Q: A tryptophan on one of the target's helices lies among the nonpolar side chains and glutamates of this site. The target is a DUF1922 domain-containing protein from Methanomicrobiaceae, and the binder is a nanobody.

Target: MYLILKCPGCSTFTYVDKYSPQRLCPQCGEIIDVAGATIYLEVSDYRLAESIIAELKKYLTAQKRKDLTEEEREQIRKEYAEWMKQTLLNPEKSNDSKKMTKIIES

Starting nanobody: QVQLVESGGGLVQPGGSLRLSCAASGFIVDFAIMTWVRQAPGKGPEWIAVIDILGNTQRTDSTKGRFTISRDNAKNTLYLQMTSLKPEDTALYYCAKGSNEEEYLKYRGPGTQVTVSS

Folding the sequences together gives this model.
Amino acid sequence: MYLILKCPGCSTFTYVDKYSPQRLCPQCGEIIDVAGATIYLEVSDYRLAESIIAELKKYLTAQKRKDLTEEEREQIRKEYAEWMKQTLLNPEKSNDSKKMTKIIES
Amino acid sequence: QVQLVESGGGLVQPGGSLRLSCAASGFIVDFAIMTWVRQAPGKGPEWIAVIDILGNTQRTDSTKGRFTISRDNAKNTLYLQMTSLKPEDTALYYCAKGSNEEEYLKYRGPGTQVTVSS
């Protein structure tokens, strides 16, 4: 499990292994105190963490903003949870047109 | 509060192109599953295209690859690029937040009319 957060030391968006005894910021090298950090999302796959961080940075840059509001963070958590339900309940949907087929059949 | 407003529809000749826009507010388009749905007179809704929270896209085979979904973070806007339009593409086009019928009924705009006629 991985936690997406802003490093308290240098404010970079990064992810850490939730269960690792050592959580270092890849940008500034400081130890990240997870208890004092804002957790944006908990994800099961580091590739998802990297993709979501990329989308967060792209969005904030386009909006000329430094961070999300609390409401926006809650919306991201809700949207991720909904996306994960559809993917986990039917893994075939995440790989091809079957997800589209379920939507289309309505 | 979620708001979606479609635009860019109109009358176009067969073979023509249109780009539909969907201005969104109250949520971040890039972090939502977004869809385009069309409904022709006397027919049920047809889901045309979806984009997920990772930017992966899928589209219905019925349009034979002529329609492309995309989004623009700077404008918090969803697009549908339509090419090689045919009379059977005539419909009311909706953008919607979500991936199921319940969310579509709750989170959609008023639609934009596309009419393909000689």

How do they meet?

A: That tryptophan, target W83, touches binder I33, D52, I53 and L54, while binder I28 and F31 lie against target Y59. Numbering is sequential along each chain, with no antibody scheme. Every structure and outcome here is computed, not measured.

Q: What do V50N, I53W and L54Y do in CDR2?

A: The design comes out behind the start, our baseline, in the prediction. Binder N50 loses valine's contact with target M100. Binder W53 adds target L41 and I52 to Y80 and W83, and Y54 keeps leucine's partners. Elsewhere, binder R71 loses its salt bridge to target E55. No single mutation can be blamed.

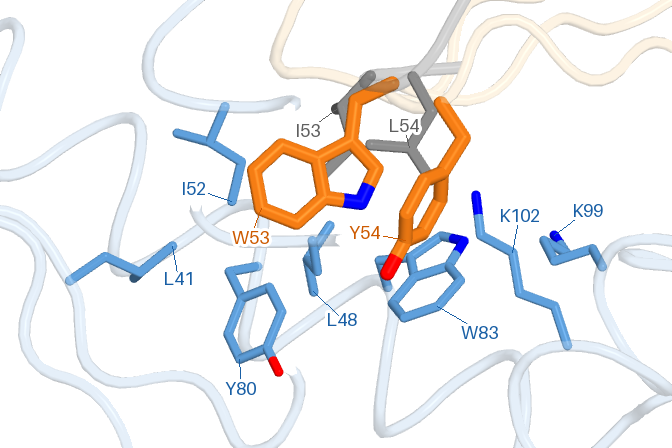
I53W and L54Y near target L48, I52, Y80 and W83, with old side chains gray, new ones orange and target residues blue. These views use one predicted model apiece and draw its polar contacts as dashes; the text counts only contacts that most of the models share.

Q: What about I28W in CDR1?

A: The modelled interface deteriorates sharply. Binder I28 rests against target Y59 and E72, but with tryptophan the nanobody has no reliable placement, so contacts cannot explain the loss.

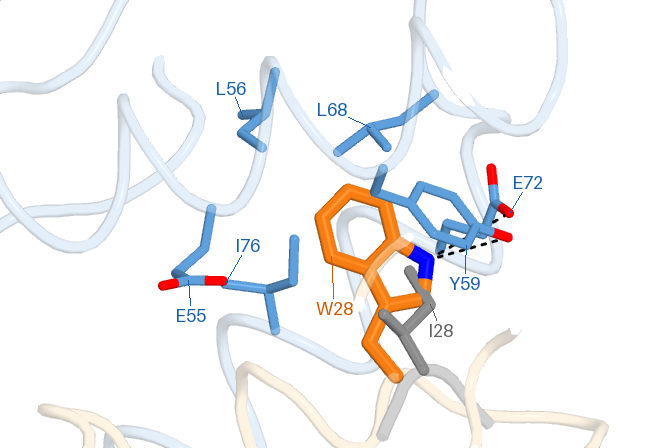
I28W near target L56, Y59 and E72.

Q: And G26H and I33Y in CDR1, with Q58E in CDR2?

A: This design falls behind in the prediction. In the baseline, binder G26 has no lasting contact, I33 touches target W83, and Q58 hydrogen-bonds to the backbone of target D96. The new arrangement is too uncertain to interpret.

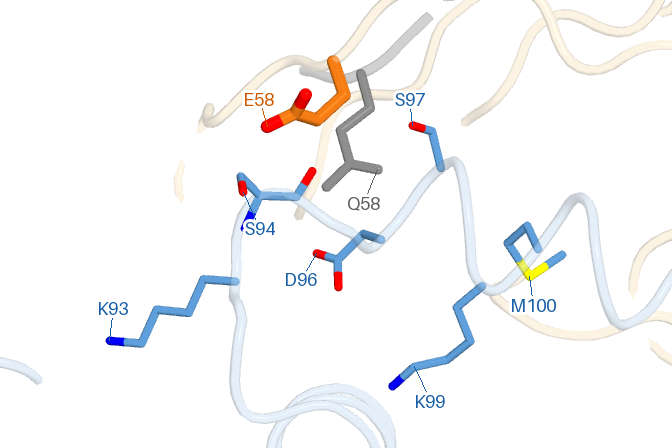
Q58E near target D96, S97 and M100.

Q: Suppose CDR1 takes F31N and I33T, and CDR3 takes S99N?

A: That comes out far behind in the prediction, with no dependable pose. The mutations remove the ring lying against target E55, L56, Y59 and I76, and replace partners of target W83 and Q86. Losing nonpolar surface is a plausible cause.

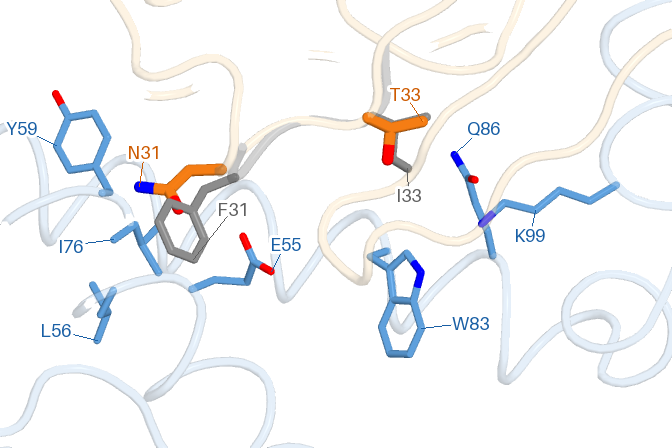
F31N and I33T, laid onto the earlier design's pose, near target L56, Y59, I76 and W83.

Q: How does D30N in CDR1 fare alone?

A: The prediction is about level, so the baseline stays. Binder D30 puts a negative charge near target E55, and neutral asparagine hydrogen-bonds to it instead. That looks favorable chemically, yet brings no clear gain.

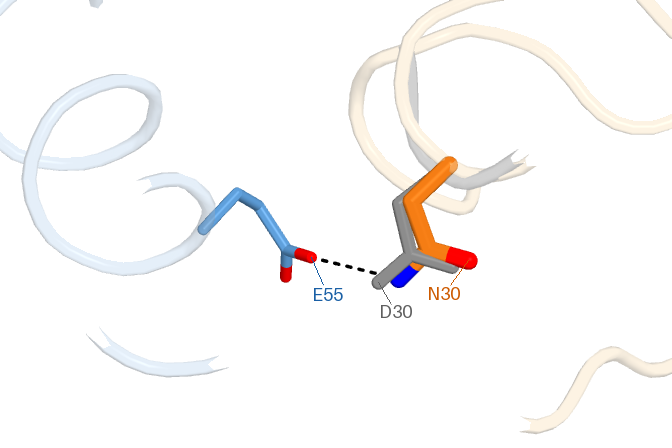
D30N beside target E55.

Q: And D30N together with I33L in CDR1 and Q58W in CDR2?

A: The modelled interface improves, and all three enter the baseline. Binder W58 trades a hydrogen bond to target D96's backbone for packing against target L89, M100, T101 and K102. The pose shifts: binder L33 meets target Q86 instead of W83, N30 only grazes target E55, and framework W47 gains target L88 and K98. The broad ring may help, but its effect is not isolated.

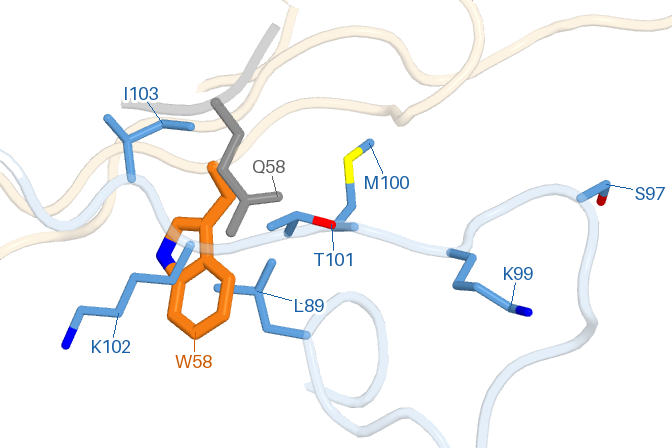
Q58W near target L89, M100, T101 and K102.

Q: What follows from F31R and A32N in CDR1, plus E101T in CDR3?

A: The design lands far behind in the prediction and cannot be placed with confidence. In the baseline, binder F31 sits on a largely nonpolar patch, A32 touches target E79, and E101 forms a salt bridge with target K98. Arginine may suit that patch poorly, and threonine cannot keep the bridge.

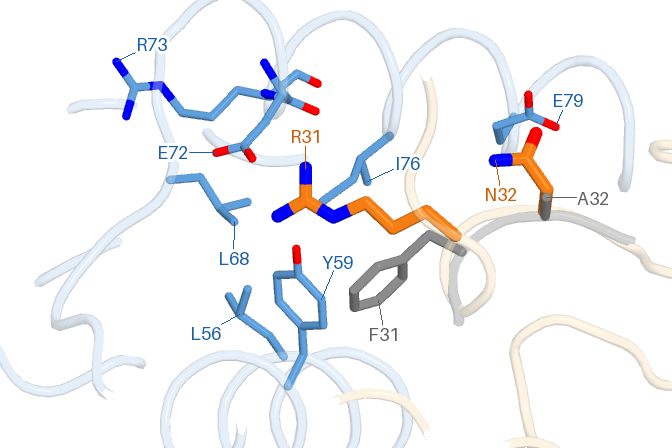
F31R and A32N, laid onto the earlier design's pose, near target L56, Y59, I76 and E79.

Q: What does I28W do on this baseline?

A: It comes out ahead in the prediction and is carried forward. Where isoleucine touches target Y59 and E72, tryptophan spreads over I52, E55, L56 and Y59. As the pose shifts, binder F31 leaves target E55 and L56 and gains L41, while binder Q1 and F27 gain target E71 and Q75, respectively. The same mutation fares badly on the starting sequence, so the three intervening changes probably allow a pose with room for the ring.

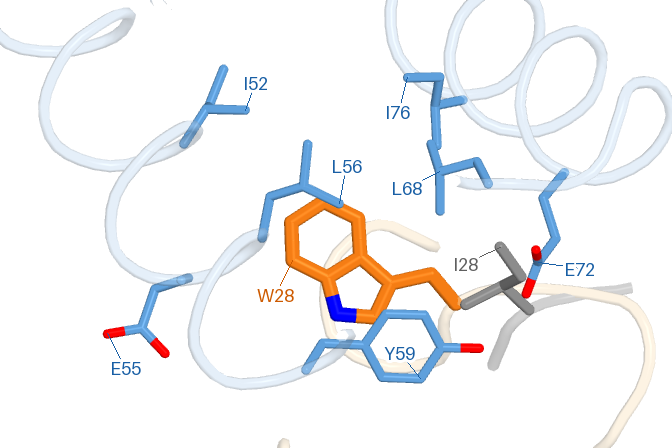
I28W near target I52, E55, L56 and Y59.

Q: How about A32M, W58Q and S99R, one in each CDR?

A: The modelled interface deteriorates greatly. Binder M32 adds target Q75 to E79. Binder Q58 keeps target M100 and bonds to S94's backbone, but loses T101 and K102. Binder R99 swaps a hydrogen bond to target Q86 for a salt bridge with E79 and contact with E82. The nanobody shifts, separating its W28 from target I52 and undoing the contacts Q1 and F27 had gained, which may outweigh the additions.

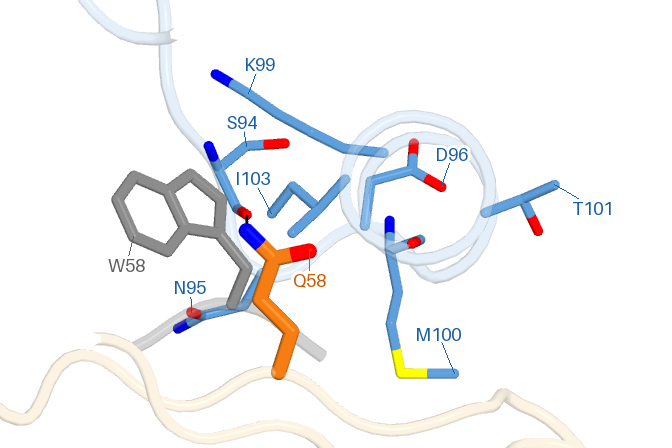
W58Q near target S94, M100 and T101.

Q: And W28R in CDR1?

A: It trails far behind in the prediction. Packing on target I52, E55, L56 and Y59 gives way to a backbone hydrogen bond to target Q75, in a shifted pose. That patch seems to prefer a broad ring to a flexible, charged chain.

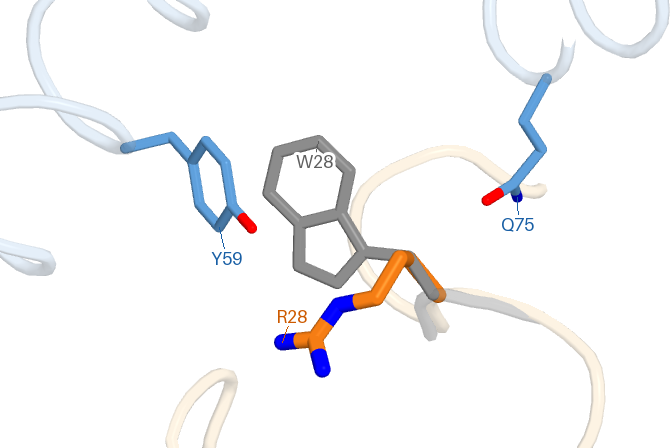
W28R, with the old binder laid onto the new pose, near target Y59 and Q75.

Q: What of F27N, W58F and N100R, across the three CDRs?

A: The modelled interface deteriorates severely. Binder N27 exchanges packing on target Q75 for hydrogen bonds to Y59 and E72. Binder F58 merely brushes target I103, and R100 scarcely reaches the target. Binder W28 also slips off target I52 and E55, so the new polar contacts apparently do not repay the lost packing.

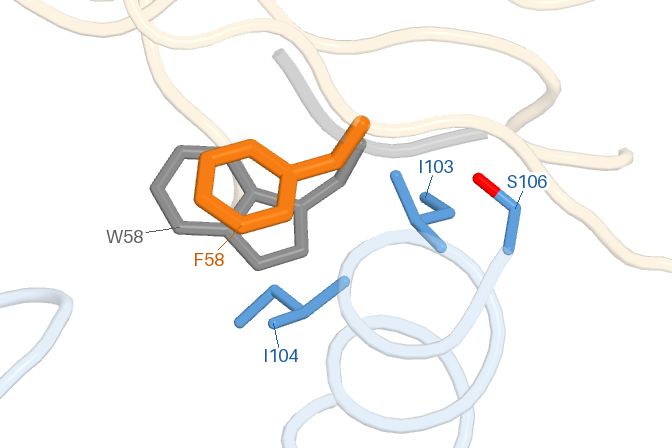
W58F, with the old binder laid onto the new pose, near target I103, I104 and S106.

Q: And F31L in CDR1, with G55E and R59H in CDR2?

A: The prediction puts it far behind, without a trustworthy pose. In the baseline, binder F31 nestles among target L41, I52, I76 and Y80, G55 skims target E105, and R59 pairs backbones with target T101. Leucine might underfill the pocket, or glutamate repel target E105, but both are guesses.

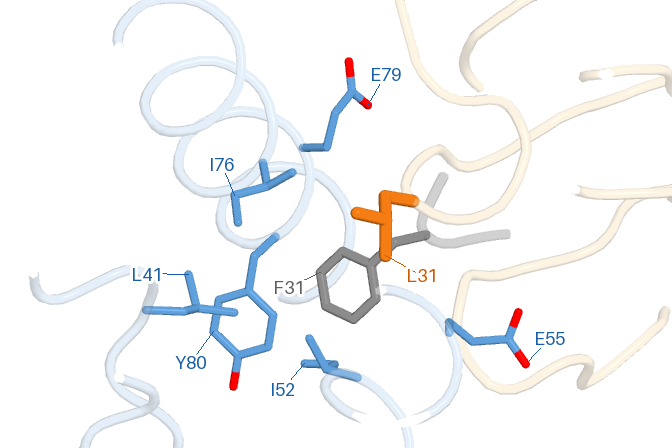
F31L near target L41, I52, I76 and Y80.

Q: What if W28I accompanies I53P and L54M in CDR2?

A: That design comes out behind in the prediction. Binder I28 retains only target Y59, and P53 keeps target W83 but loses Y80. Binder M54 adds target L48 and S51, while F31 slides off target L41 and I52. Reduced packing at binder positions 28 and 53 may be the cost.

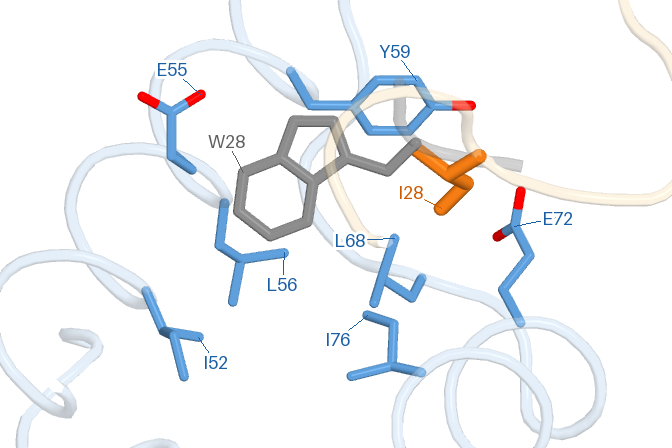
W28I near target I52, L56 and Y59.

Q: And W28L, with T57N in CDR2 and E103D in CDR3?

A: The modelled interface deteriorates. In a shifted pose, binder L28 meets target Y59, E72 and Q75, losing I52, E55 and L56. Binder N57 keeps the backbone bond to target I103 but not the packing, and binder position 103 has no stable contact either way. The missing ring is again a reasonable suspect.

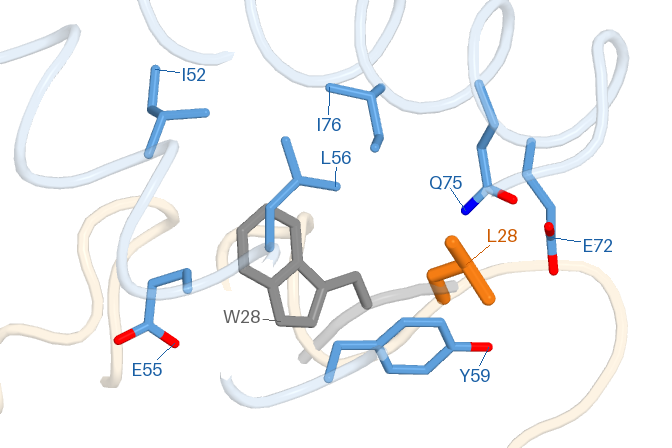
W28L near target Y59, E72 and Q75.

Q: What does Y104W do in CDR3?

A: The modelled interface is essentially unchanged, and the baseline stands. Neither ring makes a lasting contact with the target, which probably explains it.

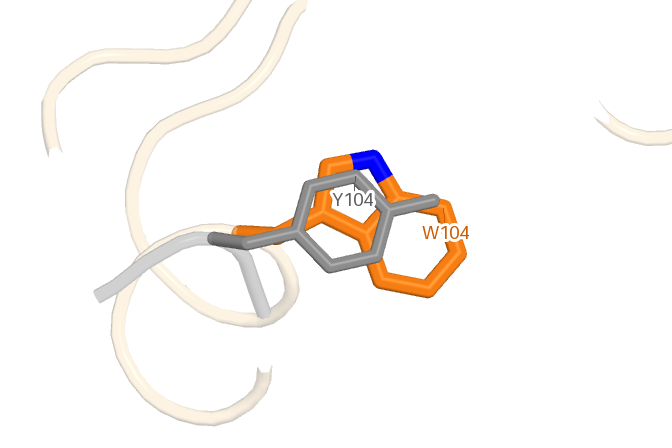
Y104W, with no target residue close enough to draw.

Q: How do L54M and W58Q in CDR2 fare with S99R in CDR3?

A: They come out ahead in the prediction and join the baseline. Binder M54 extends from target W83 to L48 and Y80. Binder Q58 lies against target K99 and M100, bonding to the latter's backbone, and R99 forms a salt bridge with target E82. The shifted pose brings binder W47 onto target I104, though W28 loses target I52. W58Q and S99R fall far behind when paired with A32M, so the third mutation matters: A32M may hurt, L54M may help, or both.

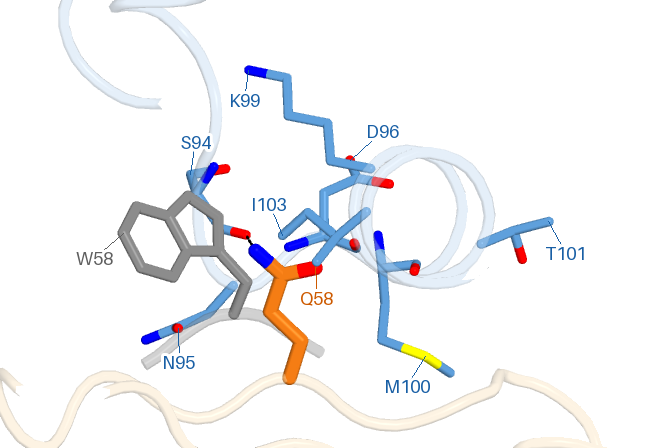
W58Q near target K99, M100 and T101.

Q: Which design is best overall?

A: This one, far ahead of the start in the prediction and with a confidently modelled interface. It carries I28W, D30N, I33L, L54M and S99R, with position 58 back to glutamine.

Final nanobody: QVQLVESGGGLVQPGGSLRLSCAASGFWVNFALMTWVRQAPGKGPEWIAVIDIMGNTQRTDSTKGRFTISRDNAKNTLYLQMTSLKPEDTALYYCAKGRNEEEYLKYRGPGTQVTVSS

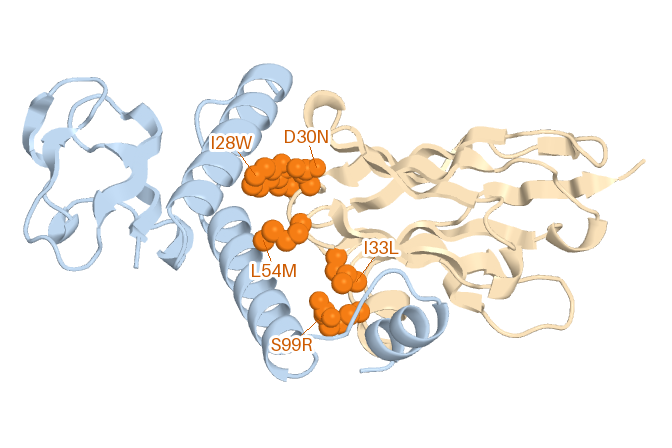
The final complex, target pale blue and binder pale orange, with I28W, D30N, I33L, L54M and S99R as orange spheres.

Q: So what does this target want from a binder?

A: The predictions favor two aromatic residues in CDR1: W28 against target E55, L56 and Y59, provided the surrounding sequence accommodates it, and F31 among target L41, I52, I76 and Y80. In CDR2 they favor nonpolar I53 and M54 around target Y80 and W83, while binder W47 and V50 cover target I104. Positive binder K97 and R99 pair with target E79 and E82, and position 58 can meet target M100 with tryptophan or glutamine, depending on context.

They disfavor arginine at binder position 28. Designs that shrink W28 or replace F31, A32 or I53 also fall behind, though always alongside other mutations. An added hydrogen bond or salt bridge does not ensure a predicted gain, especially when packing is lost elsewhere.